# A helical minibinder against beta-1,4-galactosyltransferase

The chosen site on beta-1,4-galactosyltransferase consists mostly of loops, where aromatic side chains lie among polar and charged ones. A 76-residue helical binder must cover the rings without stranding the polar groups away from water. All structures and effects described here come from computational prediction, not from measurement.

Target sequence: MIFVTVGTHYQGFERLIKKMDEIAGRISDEVIMQIGFTQYEPKNAKWFRFLEREEDILELYKKSDVIVAHAGAGTLLTALSFGKPIVVVPRLKKFGEHVDDQQLELAEALESMGKAIAVYDIEKLEDALKRAMSMKFRPLKRNRKLVNFLKEYVRGLET

Starting binder: SKEYEKLVEEYMKELSKYISPEQSRTVRRHVDDIGRDPNVTEENLKEAAKPIAKVYGVPYELALKVLTAQHKVYFQ

The predicted pose of the binder on its target:
Amino acid sequence: MIFVTVGTHYQGFERLIKKMDEIAGRISDEVIMQIGFTQYEPKNAKWFRFLEREEDILELYKKSDVIVAHAGAGTLLTALSFGKPIVVVPRLKKFGEHVDDQQLELAEALESMGKAIAVYDIEKLEDALKRAMSMKFRPLKRNRKLVNFLKEYVRGLET
Amino acid sequence: SKEYEKLVEEYMKELSKYISPEQSRTVRRHVDDIGRDPNVTEENLKEAAKPIAKVYGVPYELALKVLTAQHKVYFQ
Repeated sequence: MIFVTVGTHYQGFERLIKKMDEIAGRISDEVIMQIGFTQYEPKNAKWFRFLEREEDILELYKKSDVIVAHAGAGTLLTALSFGKPIVVVPRLKKFGEHVDDQQLELAEALESMGKAIAVYDIEKLEDALKRAMSMKFRPLKRNRKLVNFLKEYVRGLET
Repeated sequence: SKEYEKLVEEYMKELSKYISPEQSRTVRRHVDDIGRDPNVTEENLKEAAKPIAKVYGVPYELALKVLTAQHKVYFQ
């Protein structure tokens, strides 16, 4: 199972959801998408916007073989805590996907640490997904430096 | 402030007339998450009210009022 999530941010992420819907129509793997506020509704995958209970979201991470996600710090912390392979696509201000380019910086940082496959050009998403499905990630150990880095983004940069 | 907390509850009560109790709890989470962000501007609140109104089928002005009041709870 591939879990796709754009989180709960109020700006939509059609660039990711549309591309993953196209991919879902060409692969045999089950794809489940959290589309949040994204207007486009997938045709080739199960989808939802928001779940009331956090444990229901956590169950999707647990069942997943690969996580495809926006570069939200909370999302990335959760995926890393389950030791899941991550393909991350940062939301960009220029496409109206986020209020700033904070996610770009976070995606670049995780890629440089070898913790995720970052995709900046959406046309490279399918190849990145295939690589992630063949990869073996170890469960996140207590890496205080990485955990603290992500927590700063979750707290809204208040320290 | 106590004043803005009271406004948030009043606006959420009105908003809840359009949606289920489950949706109301989810809307409260959106409102709180957006409102607590110190980097959110008045323009950002106006933009956030649009998708909330559309997805939940609530009046735009009511969504904007609750977002604005919640932000003021944190920063007024």

Initially, binder helix 2 runs past target Phe50 and Glu52, while helix 3 lies over target Tyr10 and Phe37. Each variant mutates the working design, meaning the best binder so far, and is compared with it.

## Helix 2 and the Phe50 loop

Predicted binding for the Glu22 to Ala, Thr26 to Trp variant is stronger than for the starting design. Both positions lie in helix 2. Ala22 removes a negative charge beside target Glu52. Where Thr26 met only target Phe50, the larger Trp26 also reaches Thr8 and Leu51 and hydrogen-bonds to the Leu51 backbone, although binder Arg29 loses its bond to the Glu52 backbone. Reduced repulsion and greater burial may both help, and this variant becomes the working design.

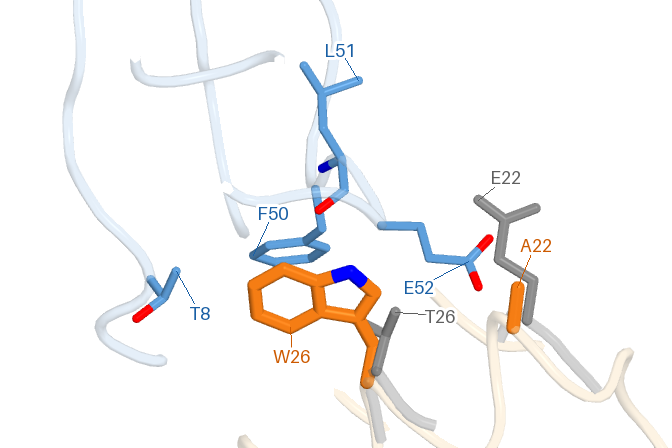
Thr26 to Trp and Glu22 to Ala near target Thr8, Phe50, Leu51 and Glu52, with old side chains gray, new ones orange and target residues blue. Only one of the repeated predictions is pictured each time, with dashes for its possible hydrogen bonds; only those that persist from model to model count as bonds in the text.

If the binder receives Trp26 to Phe and, in helix 3, Tyr56 to Ile, it is expected to bind much less strongly. No reliable complex emerges. Phenylalanine lacks the indole's hydrogen-bond donor, and isoleucine removes a ring that lay against target Phe37 and Phe50, but their effects cannot be separated.

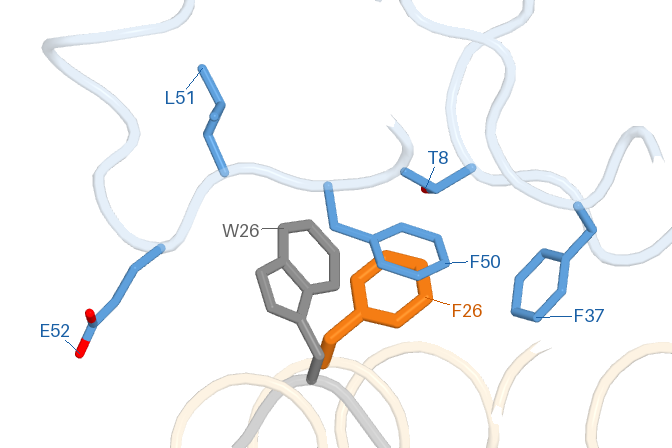
Trp26 to Phe beside target Thr8, Phe37, Phe50, Leu51 and Glu52.

His30 to Tyr in helix 2, with Phe75 to Leu in helix 4, appears to impair predicted binding severely. The binder's placement becomes uncertain. Phe75 had no lasting contact with the target, whereas His30 touched target Phe37 and Phe50, in a space that may not suit tyrosine.

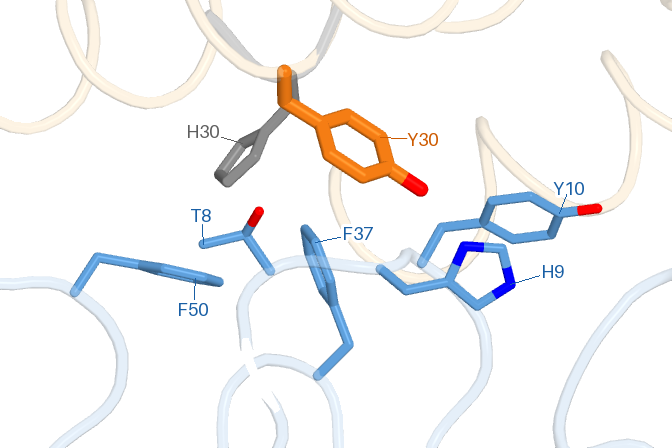
His30 to Tyr, overlaid on the earlier pose, near target Thr8, Tyr10, Phe37 and Phe50.

Modelled binding for the helix 2 variant Ser24 to Ala, His30 to Phe is far below that of the working design. Position 24 stays clear of the target. Phe30 retains histidine's contacts with target Phe37 and Phe50 and adds Thr8, so the contacts do not explain the decline.

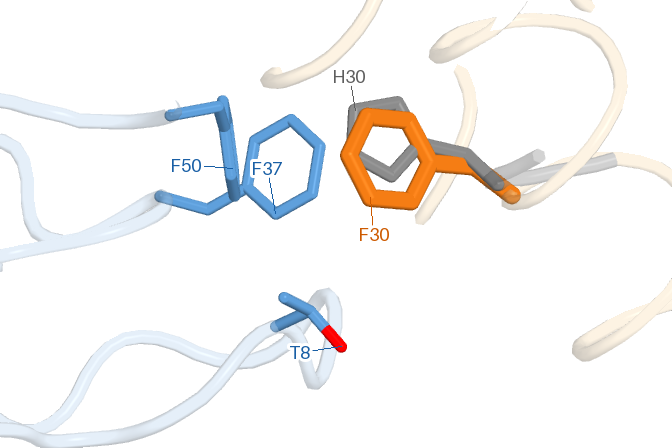
His30 to Phe among target Thr8, Phe37 and Phe50.

## Helix 3 and the margins of the site

With Asn44 to Asp and Glu47 to Leu, both in helix 3, the binder is predicted to hold the target much more weakly. Asp44 grazes target Tyr10 and Val99 as asparagine did, and Leu47 loses a faint contact with Tyr10. A carboxylate may be unwelcome beside these largely nonpolar groups, but the small contact changes leave the cause unclear.

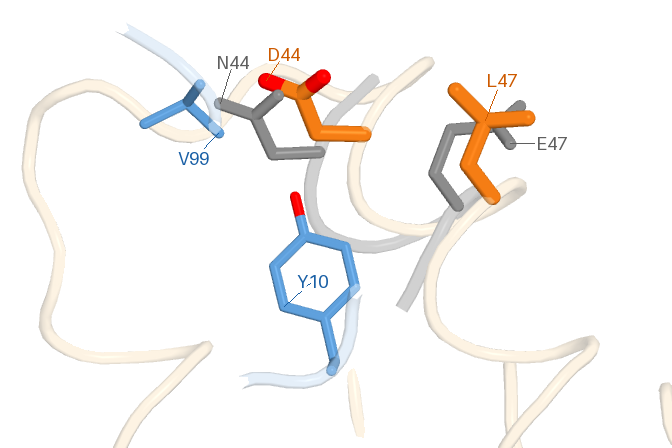
Asn44 to Asp and Glu47 to Leu near target Tyr10 and Val99.

Combining Lys13 to Leu, Trp26 to Thr and Val55 to Ile appears to weaken modelled binding sharply. Position 13, in helix 1, remains outside the interface, and Ile55, in helix 3, keeps valine's contacts with target Phe37 and Arg49. Thr26 retains target Phe50 but gives up Thr8 and Leu51, including the backbone bond. Binder Tyr56 also leaves target Phe37. These losses may outweigh a new hydrogen bond from binder Asn44 to target Tyr10.

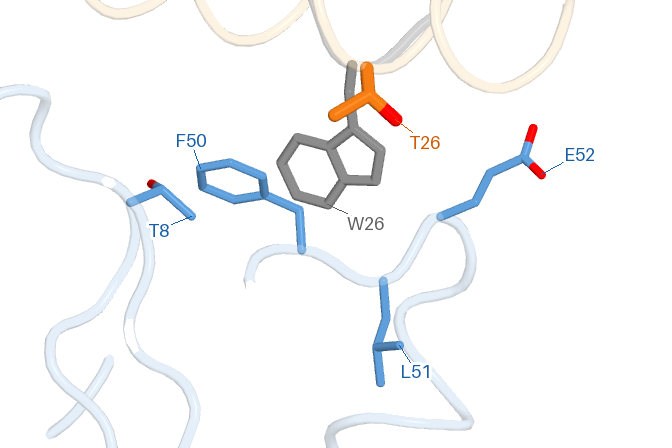
Trp26 to Thr beside target Thr8, Phe50, Leu51 and Glu52.

Computed binding for the Arg36 to His, Asp37 to Glu variant is much weaker than for the working design. Arg36, at the end of helix 2, rested against target Glu158, which histidine does not reach. Position 37, in the following loop, makes no stable contact either way. Losing a long, positive side chain near that acid could contribute.

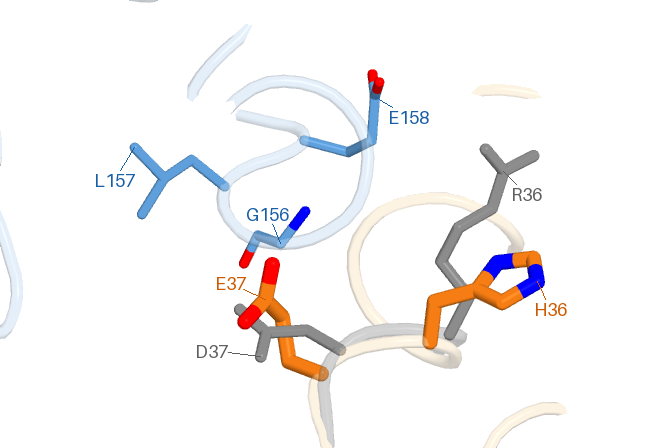
Arg36 to His and Asp37 to Glu near target Gly156, Leu157 and Glu158.

## The Tyr10 and Phe37 patch

If His30 to Leu is joined by Glu47 to Tyr and Ala48 to Leu in helix 3, the binder is expected to bind far less strongly. It finds no dependable position. The mutations remove the ring beside target Phe37 and Phe50 and add bulk near target Tyr10, which Ala48 touched directly. Crowding is one possible cause.

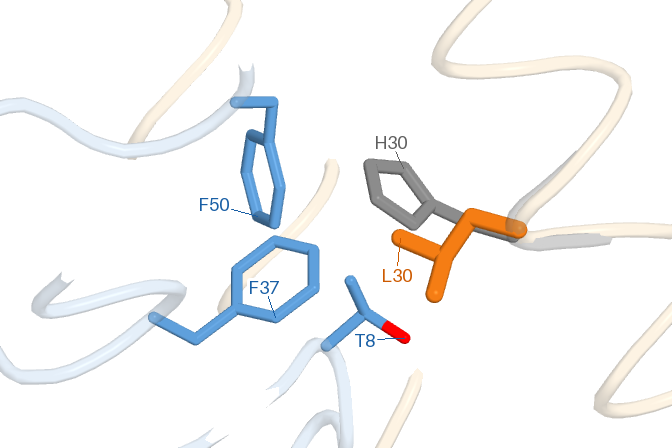
His30 to Leu, overlaid on the earlier pose, with target Thr8, Phe37 and Phe50.

His30 to Arg with Pro51 to Val appears to reduce predicted binding greatly. The binder shifts, leaving Arg30 off the target, while position 51 in helix 3 keeps target Phe37 but trades Tyr10 for Phe50. Binder Trp26 moves from target Leu51 to Glu52, losing its backbone bond, and binder Arg25 loses its salt bridge to Glu52. A new hydrogen bond and packing between binder Asp37 and target Tyr10 evidently do not compensate.

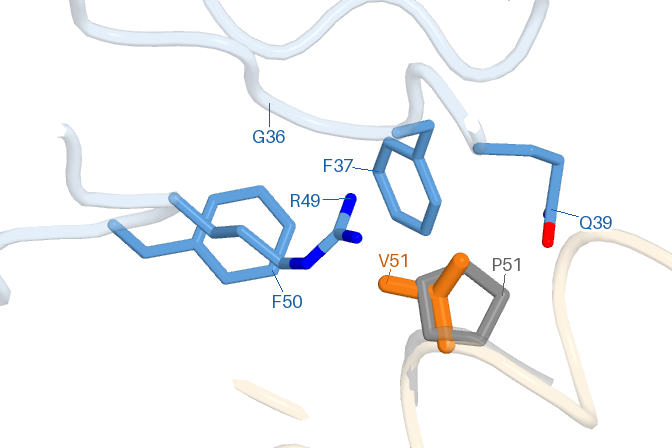
Pro51 to Val, with the old binder overlaid on the new pose, near target Phe37, Gln39, Arg49 and Phe50.

Predicted binding for the Pro51 to Ile, Tyr56 to Phe variant falls far short of the working design. The modelled complex is unreliable. Proline's compact ring touched target Tyr10 and Phe37, and isoleucine may fit there less well. Phe56 lacks only the tyrosine hydroxyl, but its effect is not isolated.

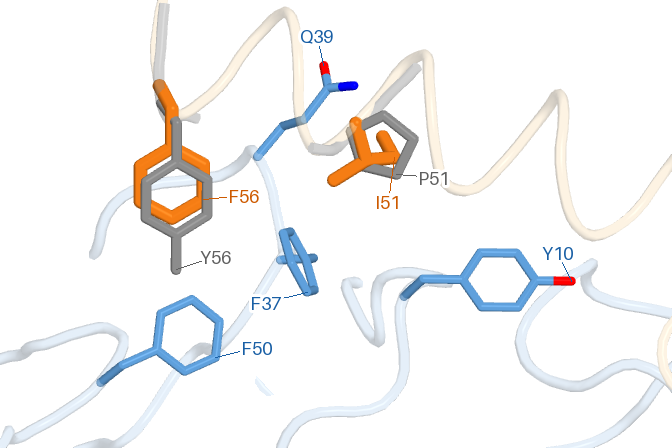
Pro51 to Ile and Tyr56 to Phe, overlaid on the earlier pose, near target Tyr10, Phe37 and Phe50.

Given Ile34 to Tyr in helix 2 and Asp37 to Tyr in the loop, the binder is predicted to bind much less tightly. No clear binding mode remains. Ile34 offered an aliphatic surface to target Tyr10, while binder Asp37 was free of the target, and the added rings may be hard to accommodate.

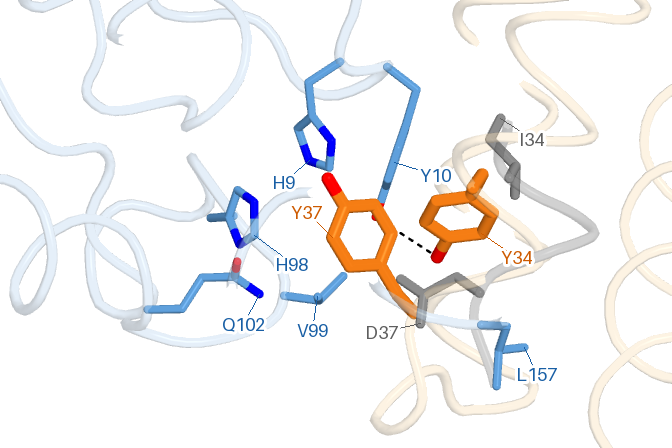
Ile34 to Tyr and Asp37 to Tyr near target His9, Tyr10, Val99 and Gln102.

Asp37 to Glu, Ala48 to Lys and Tyr56 to Ile together appear to impair computed binding heavily. The pose cannot be assigned with confidence. Beyond the conservative loop mutation, a long, charged chain replaces the methyl against target Tyr10, and the ring beside target Phe37 and Phe50 disappears. Either could disturb the fit.

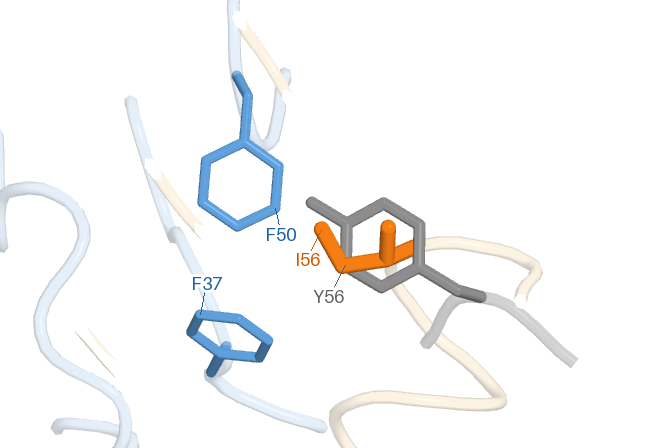
Tyr56 to Ile beside target Phe37 and Phe50.

Modelled affinity for the Asn44 to Glu, Ala48 to Arg variant is far lower than for the working design. Docking is again uncertain. Both positions bordered target Tyr10 and now carry charges. As with leucine and lysine, position 48 may lack room for arginine.

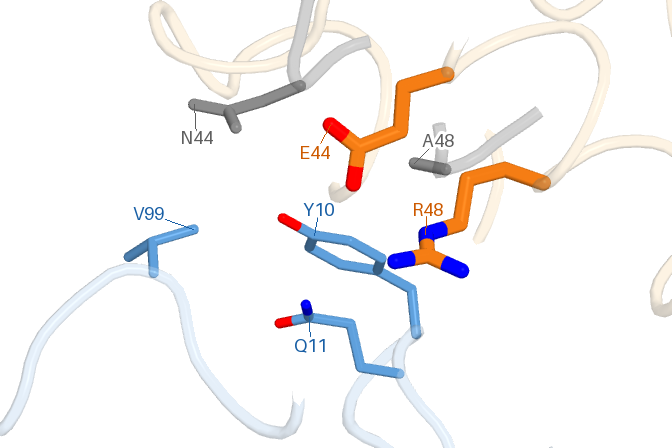
Asn44 to Glu and Ala48 to Arg near target Tyr10, Gln11 and Val99.

If helix 3 carries Glu47 to Val and Tyr56 to Leu, the binder is expected to attach far more weakly. No trustworthy arrangement results. Glu47 only brushed target Tyr10, making the loss of tyrosine's contacts with target Phe37 and Phe50 a plausible cause, though valine also suits helices poorly.

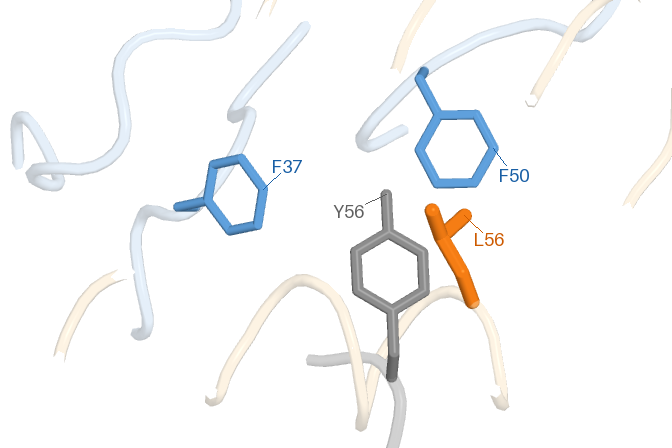
Tyr56 to Leu beside target Phe37 and Phe50.

## The connecting loop and its flanking helices

Val40 to Leu with Asn44 to His appears to improve predicted binding. Val40, in the loop before helix 3, had no consistent target contact, and Asn44 only skimmed target Tyr10 and Val99. Both replacements settle against Val99. Their larger, typically uncharged side chains probably bury more of this nonpolar edge, and both enter the working design.

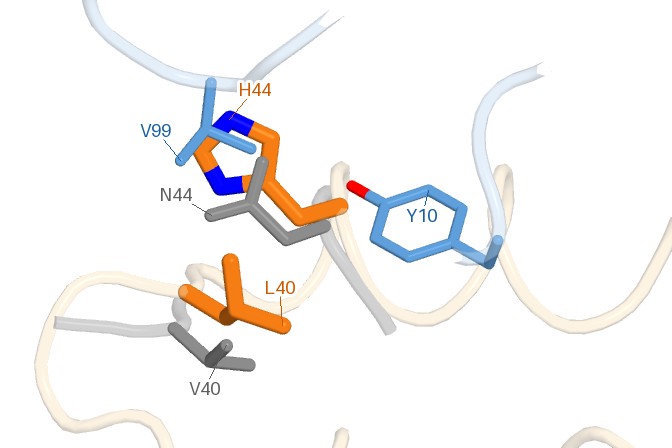
Val40 to Leu and Asn44 to His near target Tyr10 and Val99.

Computed binding for the His30 to Thr, Ala48 to Gln variant is much poorer than for the working design. Its orientation is unresolved. Threonine offers no ring to target Phe37 and Phe50, and glutamine adds polar bulk at target Tyr10, so either may spoil the fit.

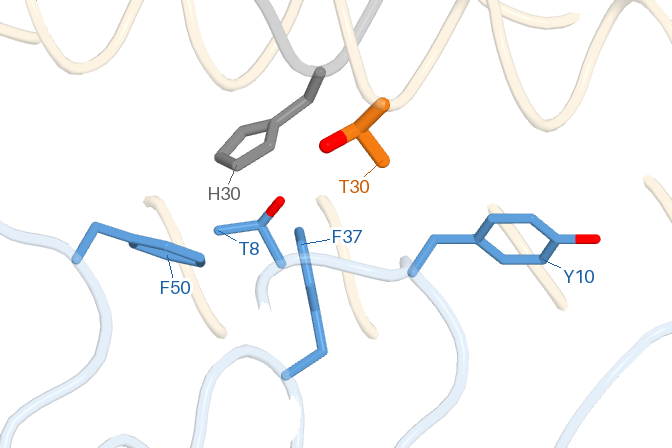
His30 to Thr near target Thr8, Tyr10, Phe37 and Phe50.

With Trp26 to Thr, Asn39 to Asp and Leu40 to Ala, the binder is predicted to bind much less strongly. No convincing complex forms. Side chains shrink opposite target Phe50 and Val99, and loop position 39 gains a negative charge near target Asp100, which asparagine lightly touched along with Gln102. Lost burial and repulsion are both possible.

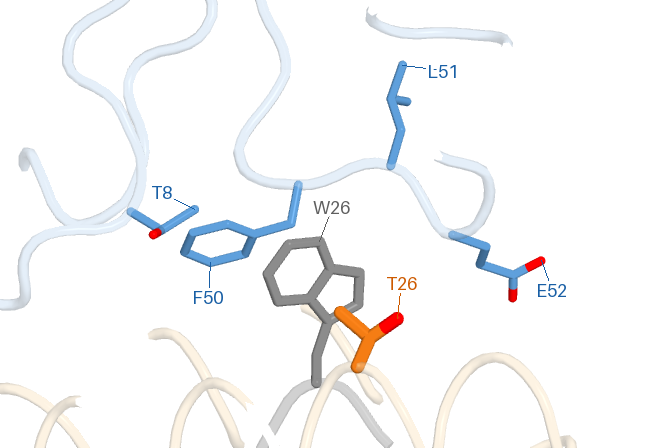
Trp26 to Thr beside target Thr8, Phe50, Leu51 and Glu52.

Trp26 to Leu, Asp33 to Glu and Asn39 to Ser together appear to strengthen modelled binding. Leu26 keeps only target Phe50, but in helix 2 the longer Glu33 lies against and hydrogen-bonds to target Thr8, which aspartate scarcely reached. Ser39 brushes target Val99 instead of Asp100 and Gln102. Binder Arg29 regains its bond to the target Glu52 backbone, and binder Leu40 reaches target Tyr10. These gains may offset tryptophan's lost contacts, and all three mutations are carried forward.

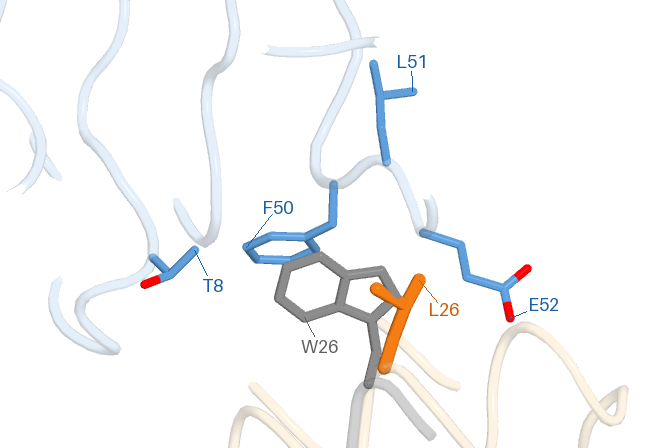
Trp26 to Leu beside target Thr8, Phe50, Leu51 and Glu52.

Predicted binding for the Pro51 to Ala, Val55 to Glu variant is far weaker than for the working design. Ala51 keeps target Phe37 but loses Tyr10. Glu55 turns valine's contact with target Arg49 into a salt bridge and touches Phe37 and Phe50. Binder Tyr56 leaves target Phe37, and binder Arg25 no longer rests against target Glu52. The ion pair may not repay the lost packing and the cost of a charge among rings.

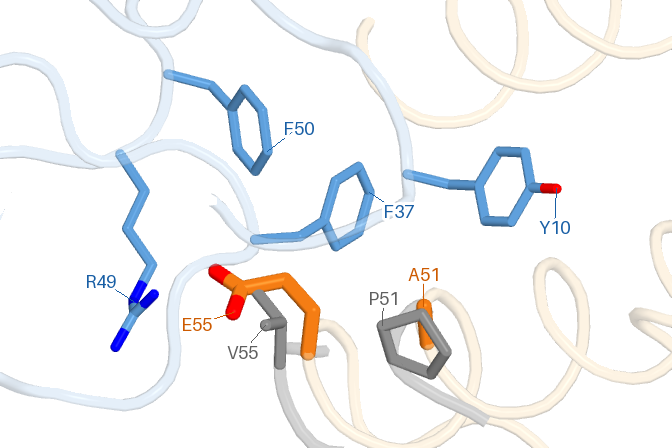
Pro51 to Ala and Val55 to Glu near target Tyr10, Phe37, Arg49 and Phe50.

## The assembled interface

The best design overall carries Glu22 to Ala, Thr26 to Leu, Asp33 to Glu, Asn39 to Ser, Val40 to Leu and Asn44 to His. Its interface is confidently modelled, and its predicted binding is far stronger than at the start.

Final binder: SKEYEKLVEEYMKELSKYISPAQSRLVRRHVDEIGRDPSLTEEHLKEAAKPIAKVYGVPYELALKVLTAQHKVYFQ

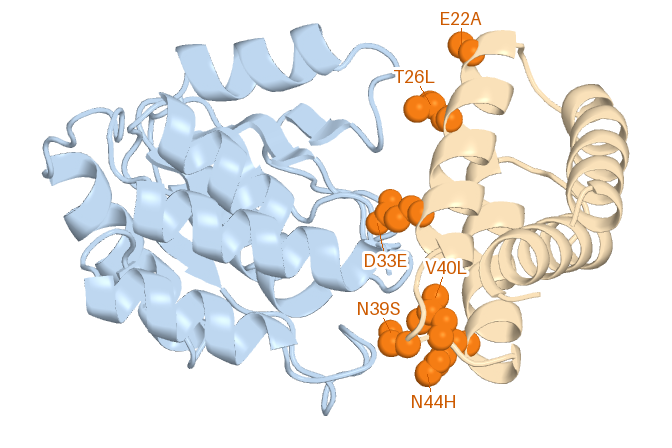
The final complex, with the target pale blue, the binder pale orange and side chains that differ from the start as orange spheres.

The predictions favor close cover of the target's rings, though no mutation is tested alone. Binder Ile34, a small Ala48 and a compact Pro51 meet target Tyr10. Binder His30, Pro51, Ile52, Val55 and Tyr56 surround target Phe37. Target Phe50 takes His30 and a sizeable hydrophobic residue at binder position 26, where leucine and tryptophan both appear in improved designs. Binder Leu40 and His44 extend the cover to target Val99.

Polar contacts complete the modelled interface: binder Arg25 pairs with target Glu52, binder Arg29 bonds to the target backbone at Leu51 and Glu52, and binder Glu33 reaches target Thr8. The predictions favor avoiding acids at binder positions 22, 44 and 55, larger side chains at 48, and replacement of His30, Pro51 or Tyr56.